# Side-chain changes in a minibinder against a DUF7344 protein

The target is a DUF7344 domain-containing protein from Halobacteria.

Target sequence: MVSVDEVLGLLNDERRRYTLYYLKEQNGAVHIDDVVEAVAEMEADTAAGTQSVDDLEDIKLTLYHQHLPKTRPLEFVHFNRDNQTIELTDDPAKFDTLLTVAKVLEQSYDL

Starting binder sequence: MSWEDLSEEEKEKQRKEGVEFYKAAQPEVLREMGVPEKEIEKLFKEPIKVEDIDEIMSMIMENIHLPLVERIRKFLDLMEKIAKRRRQ

Predicted complex (target, then binder):
Amino acid sequence: MVSVDEVLGLLNDERRRYTLYYLKEQNGAVHIDDVVEAVAEMEADTAAGTQSVDDLEDIKLTLYHQHLPKTRPLEFVHFNRDNQTIELTDDPAKFDTLLTVAKVLEQSYDL
Amino acid sequence: MSWEDLSEEEKEKQRKEGVEFYKAAQPEVLREMGVPEKEIEKLFKEPIKVEDIDEIMSMIMENIHLPLVERIRKFLDLMEKIAKRRRQ
């Protein structure tokens, strides 16, 4: 069983949050390049403001070496290395709730 | 600027965001925090009170400068408090 503290630990990185937000909106497995593009768009909308092939490659490397490994112990983010796809499935309701709260709070209108 | 500084017209425009925050607090996390099932049921079955929405918005504005994880924790603590006020 995943704890609240474990989920909050996953949510403590902006790029990892954007990855999880995108995966949660998808129906089924998606190619890592599509994930990278979506994350780049989210980063451009907030603070990054950059658009380059180097940014996409950097995002992909951090997903591959940092963020996806961080999710592995929780067993609801599945990376298939043979076809380079990622799928968020069998995620417990506790994770879904906290991800929703994070998204709503992060995307709230700045008063 | 605090929630109290907003005009009623400005508050009305922002209350739809408050409803979205309220709806984001789902049963599974409240249950882990120790909220009794009856209070959780009331929170989602009874009409949403404007006073609760205003309290949520005030808390959101007060804490907007904190790290996101702290904002989540404070939001969930408030939702626990609101749920527990809905006694049988």

All structures and outcomes described here are computational predictions about the binding interface, not measurements.

## Helix 1 of the binder

The starting design serves as the baseline for the first mutant, Q26H. The binder's Gln26 rests against Thr97, in a helix of the target. The modelled interaction stays about the same. His26 also rests on Thr97, suggesting that either side chain can supply this contact, while the binder's Gln14 loses touch with the target's Tyr109. Gln26 is retained.

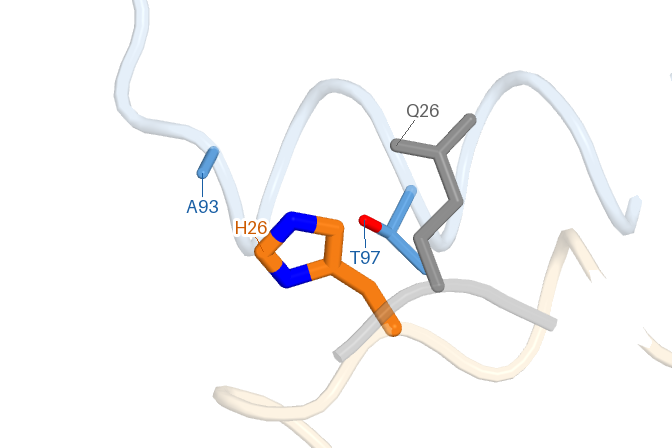
Q26H is shown with the old side chain in gray, the new one in orange, and the target's Ala93 and Thr97 in blue. Only one of the repeated predictions is pictured each time, with dashes for its possible hydrogen bonds; the description keeps to bonds found in a majority of the models.

E17T replaces Glu17, which has no consistent contact with the target, with a shorter, uncharged residue. Predicted binding is essentially unchanged. Thr17 finds no steady partner either, which probably explains the result, and the change is set aside.

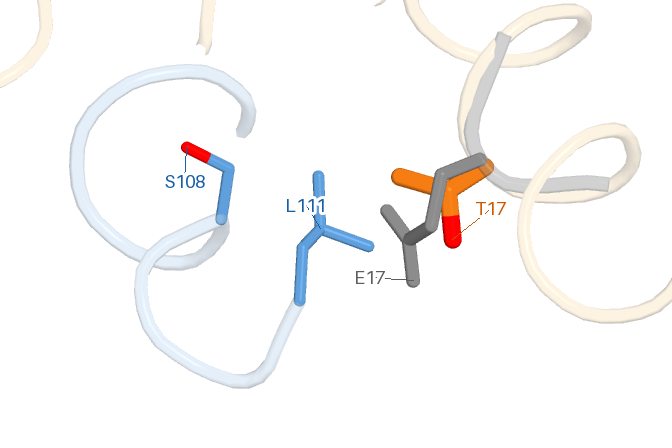
E17T is shown with the target's Ser108 and Leu111.

## Helix 4 around the target's Leu105

L68D puts an aspartate in place of Leu68, which nestles among the target's Arg17, Ala102, Leu105 and Glu106. This mutant is predicted to bind far more weakly, and Leu68 stays. No reliable bound arrangement emerges, so the new contacts are unknown. A likely cause is that a carboxylate cannot replace leucine's nonpolar packing and is costly to remove from water.

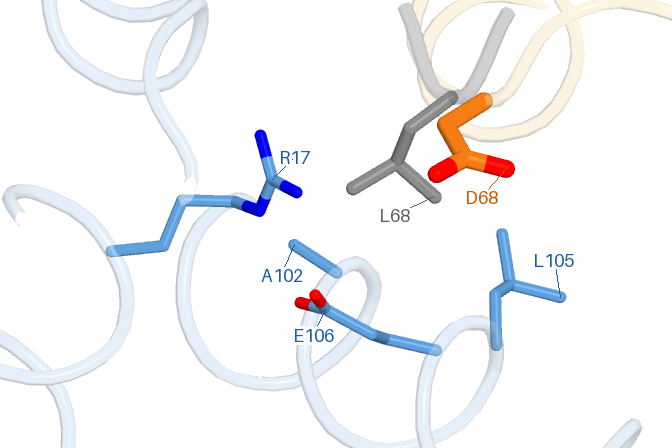
L68D appears among the target's Arg17, Ala102, Leu105 and Glu106.

One turn along the helix, R71F alters Arg71, which lies against the target's Leu105 and hydrogen-bonds to its backbone. The modelled interaction gets much weaker, and the change is dropped. The binder can no longer be placed with confidence. Possibly the rigid, broad ring does not fit where arginine's flexible chain does.

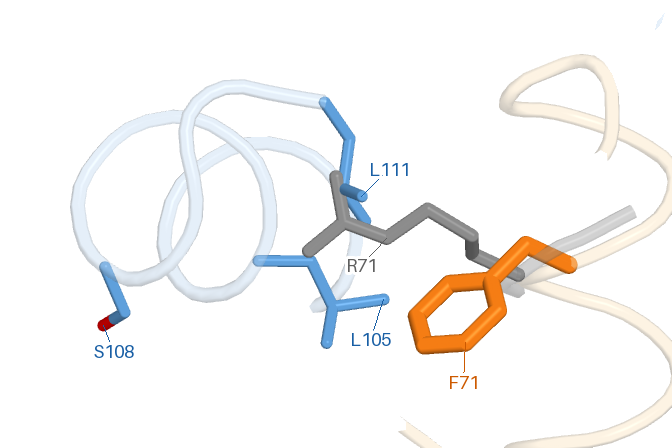
R71F is drawn with the target's Leu105, Ser108 and Leu111.

R71L replaces the same arginine, with its packing and hydrogen bond to the target's Leu105, with a branched aliphatic residue. The mutant is predicted to bind about as tightly as the baseline. Leu71 keeps the packing without the hydrogen bond. Elsewhere, the binder's Glu17 gains a hydrogen bond to the target's Ser108, and the binder's Phe21 and Ile64 reach the target's Tyr109 and Leu111, respectively.

The backbone hydrogen bond therefore seems replaceable, perhaps offset by these gains, which points to shape as phenylalanine's problem. The baseline keeps Arg71.

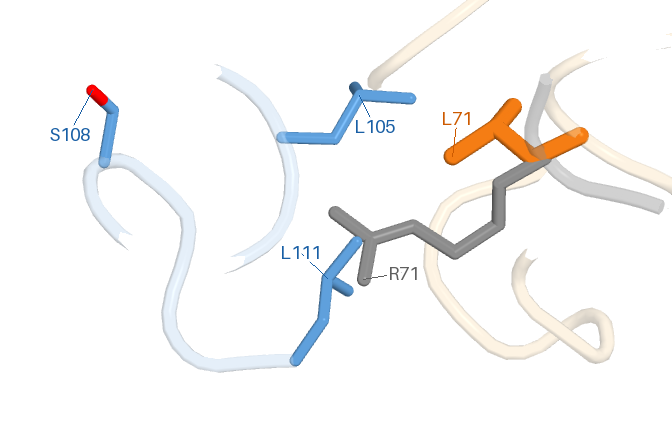
R71L is drawn with the target's Leu105, Ser108 and Leu111.

L68E exchanges the leucine that contacts the target's Arg17, Ala102, Leu105 and Glu106 for glutamate, one carbon longer than aspartate. Predicted binding is far weaker, so the baseline stands. There is no trustworthy complex to inspect, but the extra reach apparently does not compensate for putting a charge here, even with the target's positive Arg17 nearby.

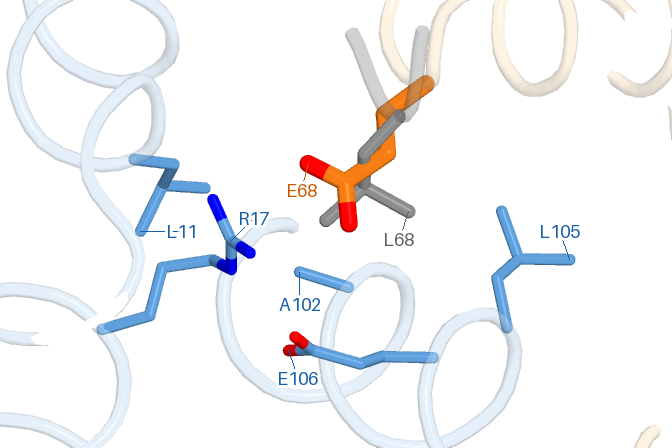
L68E is overlaid on the baseline's pose, with the target's Leu11, Arg17, Ala102, Leu105 and Glu106.

## The target's tail and helical face

Q14Y places an aromatic ring early in helix 1, where Gln14 touches Tyr109 and Leu111 in the target's C-terminal tail. The strength of the modelled interaction hardly shifts. Tyr14 contacts Leu111 but not Tyr109, so the larger side chain seems to add no useful packing overall. It is not carried forward.

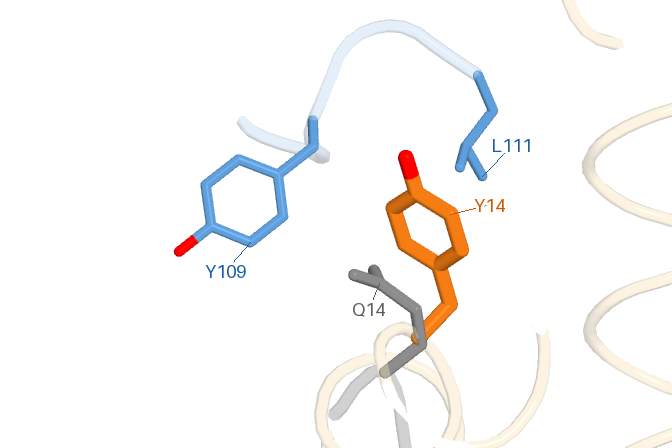
Q14Y appears beside the target's Tyr109 and Leu111.

I72G removes the side chain of Ile72, which extends from helix 4 to the target's Leu8, Val101, Ala102 and Leu105. The mutant is predicted to bind much more weakly, and Ile72 is kept. How the glycine mutant would sit on the target is uncertain. Glycine probably leaves a gap over this hydrophobic patch, and its backbone flexibility may also destabilize the helix.

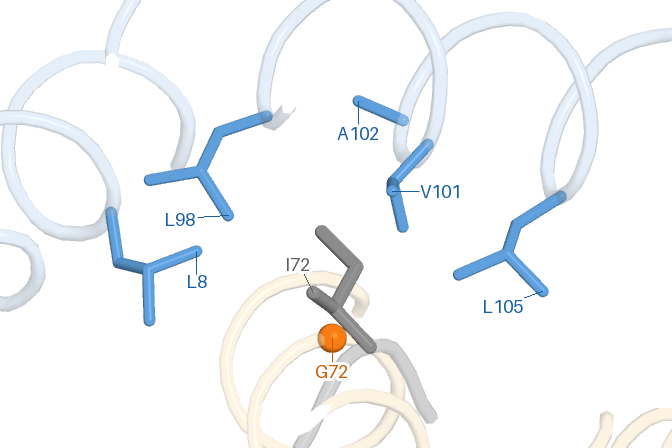
I72G is shown with the target's Leu8, Leu98, Val101, Ala102 and Leu105.

V29N introduces an amide on helix 1, where Val29 sits against the target's Lys94, Thr97 and Leu98. The modelled interaction gets weaker, so Val29 remains. Asn29 touches and hydrogen-bonds to Thr97 but gives up Lys94 and Leu98. The binder's Gln14, Gln26 and Glu32 also lose their respective contacts with the target's Tyr109, Thr97 and Val4. The new hydrogen bond apparently does not repay the lost packing.

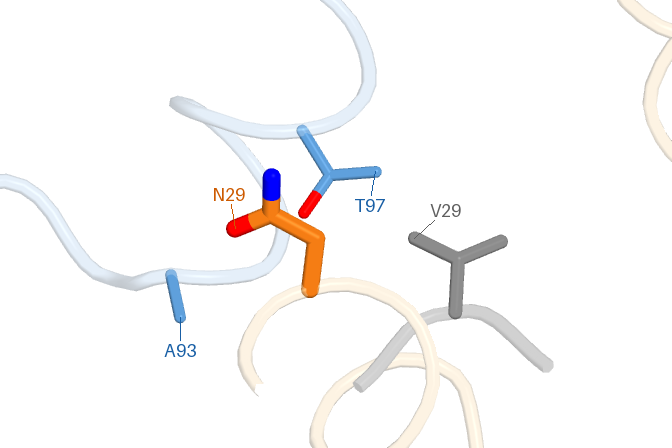
V29N is shown near the target's Ala93 and Thr97, with the baseline binder superimposed on the mutant's pose.

Next door, E28N shortens and neutralizes Glu28, which leans on the target's Ala93. Predicted binding stays level with the baseline. Asn28 instead contacts and hydrogen-bonds to the target's Thr97, and the binder's Phe21 picks up the target's Tyr109. Meanwhile, the binder's Gln26 and Val29 let go of Thr97, and its Glu32 leaves the target's Val4. Gains and losses plausibly cancel, and the change is not adopted.

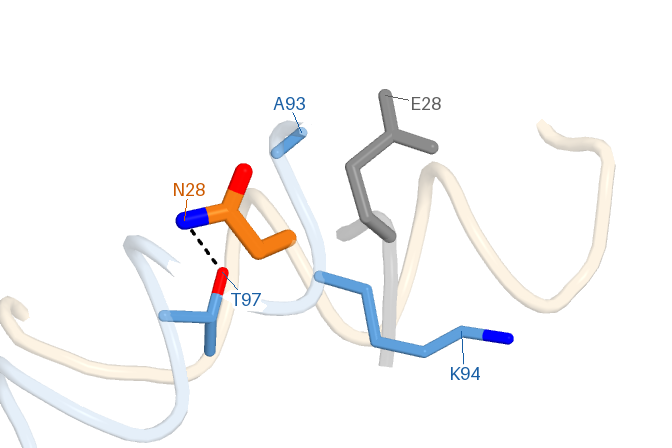
E28N is drawn with the target's Ala93, Lys94 and Thr97.

## Helices 3 and 4 of the binder

M57E puts a charged residue on helix 3, where Met57 makes no persistent contact with the target. This mutant is predicted to bind more tightly and becomes the baseline. Glu57 lies against the target's Tyr109 and hydrogen-bonds to it, although the binder's Gln26 loses the target's Thr97. The benefit probably comes from giving a previously unengaged position a hold on the target's tail, since a carboxylate is a good hydrogen-bond acceptor.

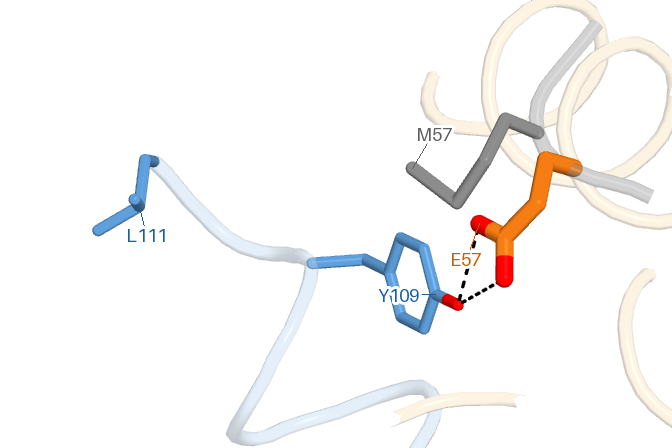
M57E appears with the target's Tyr109 and Leu111.

With Glu57 in place, L68H substitutes histidine for Leu68, which in this baseline touches the target's Arg17, Leu105 and Glu106. The modelled interaction gets far weaker, and the change is discarded. The prediction offers no dependable binding geometry. Histidine is usually uncharged, so the trouble at this position likely extends beyond negative charge to polarity or shape.

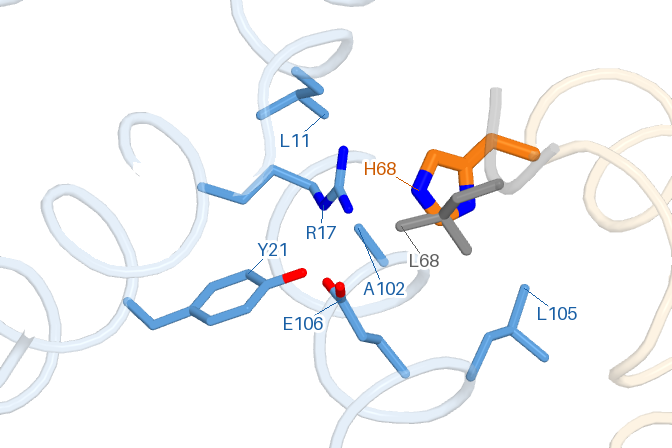
L68H is shown among the target's Leu11, Arg17, Tyr21, Ala102, Leu105 and Glu106.

L68E is now made in the Glu57 baseline, again replacing the leucine that meets the target's Arg17, Leu105 and Glu106. Once more, the mutant is predicted to bind far more weakly, and its placement is too uncertain to read contacts from. The added hold on the tail apparently cannot make up for losing Leu68, which stays.

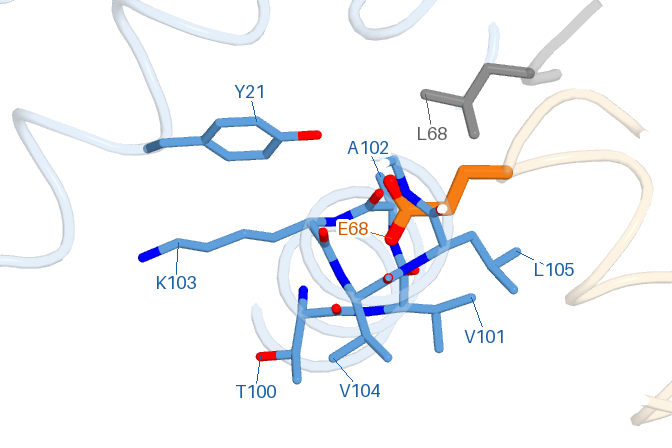
L68E is overlaid on the Glu57 baseline's pose, with target residues including Tyr21, Ala102, Leu105 and Glu106.

## Helix 1 along the target's C-terminal helix

F21L trades an aromatic ring for a smaller aliphatic side chain. In the current baseline, the binder's Phe21 contacts the target's Val101 and Val104. The modelled interaction gets stronger, making M57E+F21L the baseline.

Leu21 keeps those partners and also reaches the target's Leu105 and Tyr109. Nearby, the binder's Glu17 and Glu20 settle against the target's Tyr109 and Val104, respectively, and the backbone of the binder's Ala24 hydrogen-bonds to the target's Thr97. Leucine may let the whole helix fit more snugly, which would explain how a smaller residue touches more of the target.

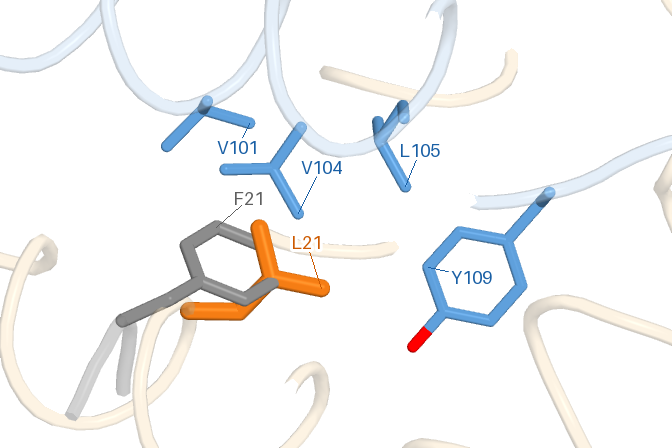
F21L is drawn with the target's Val101, Val104, Leu105 and Tyr109.

E28D keeps the charge of Glu28 but shortens its side chain, which now only grazes the target's Ala93. There is no appreciable difference in predicted binding. Asp28 merely brushes the target's Ala93 and Lys94, suggesting that neither acid contributes much here. The baseline is unchanged.

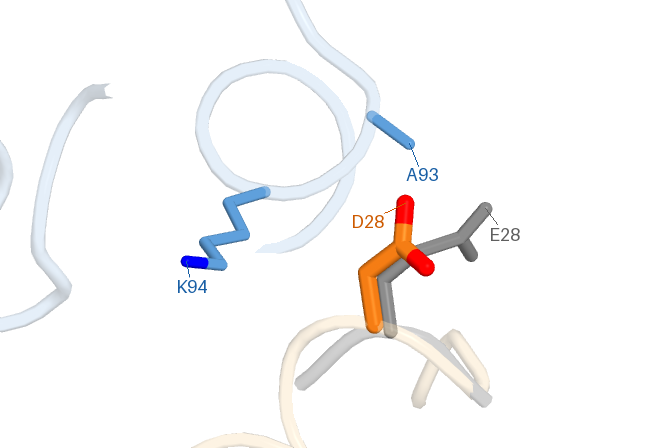
E28D appears near the target's Ala93 and Lys94.

E28M replaces that same glutamate, in marginal contact with the target's Ala93, with a long nonpolar residue. The mutant is predicted to bind more tightly, and the change is kept. Met28 lies across the target's Lys94, Thr97 and Leu98, while the binder's Val29 gives up Lys94 and Thr97. Methionine probably covers nonpolar surface, including lysine's hydrocarbon stem, that suits glutamate, aspartate and asparagine less well.

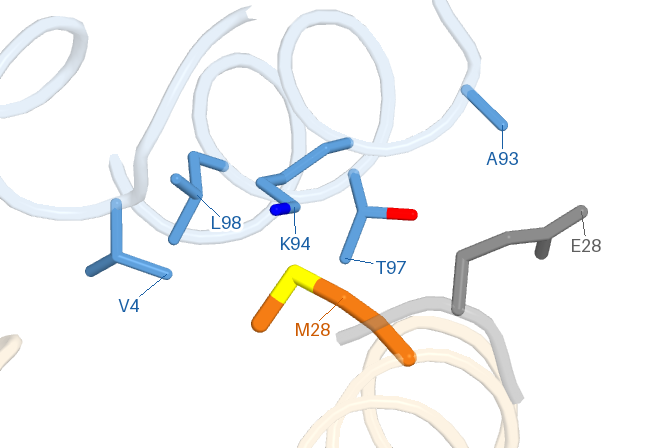
E28M is shown with the target's Val4, Ala93, Lys94, Thr97 and Leu98.

## The interface as a whole

The best design in the series is M57E+F21L+E28M. It is predicted to bind far more tightly than the starting design, and its interface is modelled with confidence.

Final binder sequence: MSWEDLSEEEKEKQRKEGVELYKAAQPMVLREMGVPEKEIEKLFKEPIKVEDIDEIESMIMENIHLPLVERIRKFLDLMEKIAKRRRQ

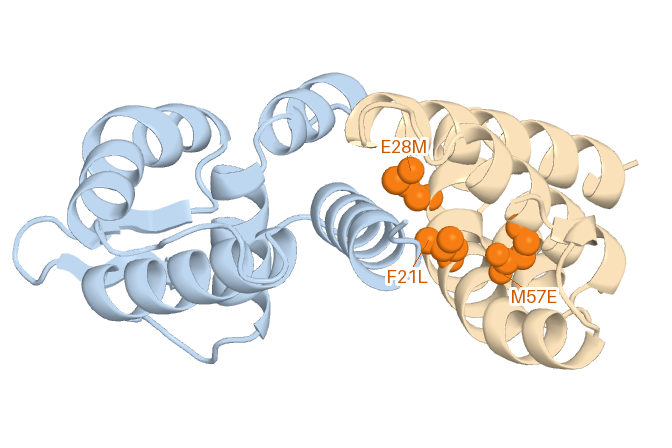
The final complex has the target in pale blue, the binder in pale orange, and the side chains changed by M57E+F21L+E28M as orange spheres.

The predictions favor a binder that covers the target's helical face with well-fitted nonpolar side chains. On helix 4, these are Leu68 against the target's Arg17, Leu105 and Glu106, and Ile72 against its Leu8, Val101 and Ala102. On helix 1, leucine is preferred to phenylalanine at position 21, and methionine to the polar residues tried at 28.

Around this core, the predictions favor glutamate at binder position 57, hydrogen-bonded to the target's Tyr109. Salt bridges from the binder's Glu32 and Arg73 to the target's Lys94 and Asp5, respectively, also appear, although no mutant tests their worth. Binder position 71 accepts arginine or leucine, and the changes tried at 14, 17 and 26 make little difference.

The choices to avoid in the binder, by these predictions, are an acid or histidine at 68, phenylalanine at 71, glycine at 72, and an asparagine at 29 that trades valine's packing for a hydrogen bond.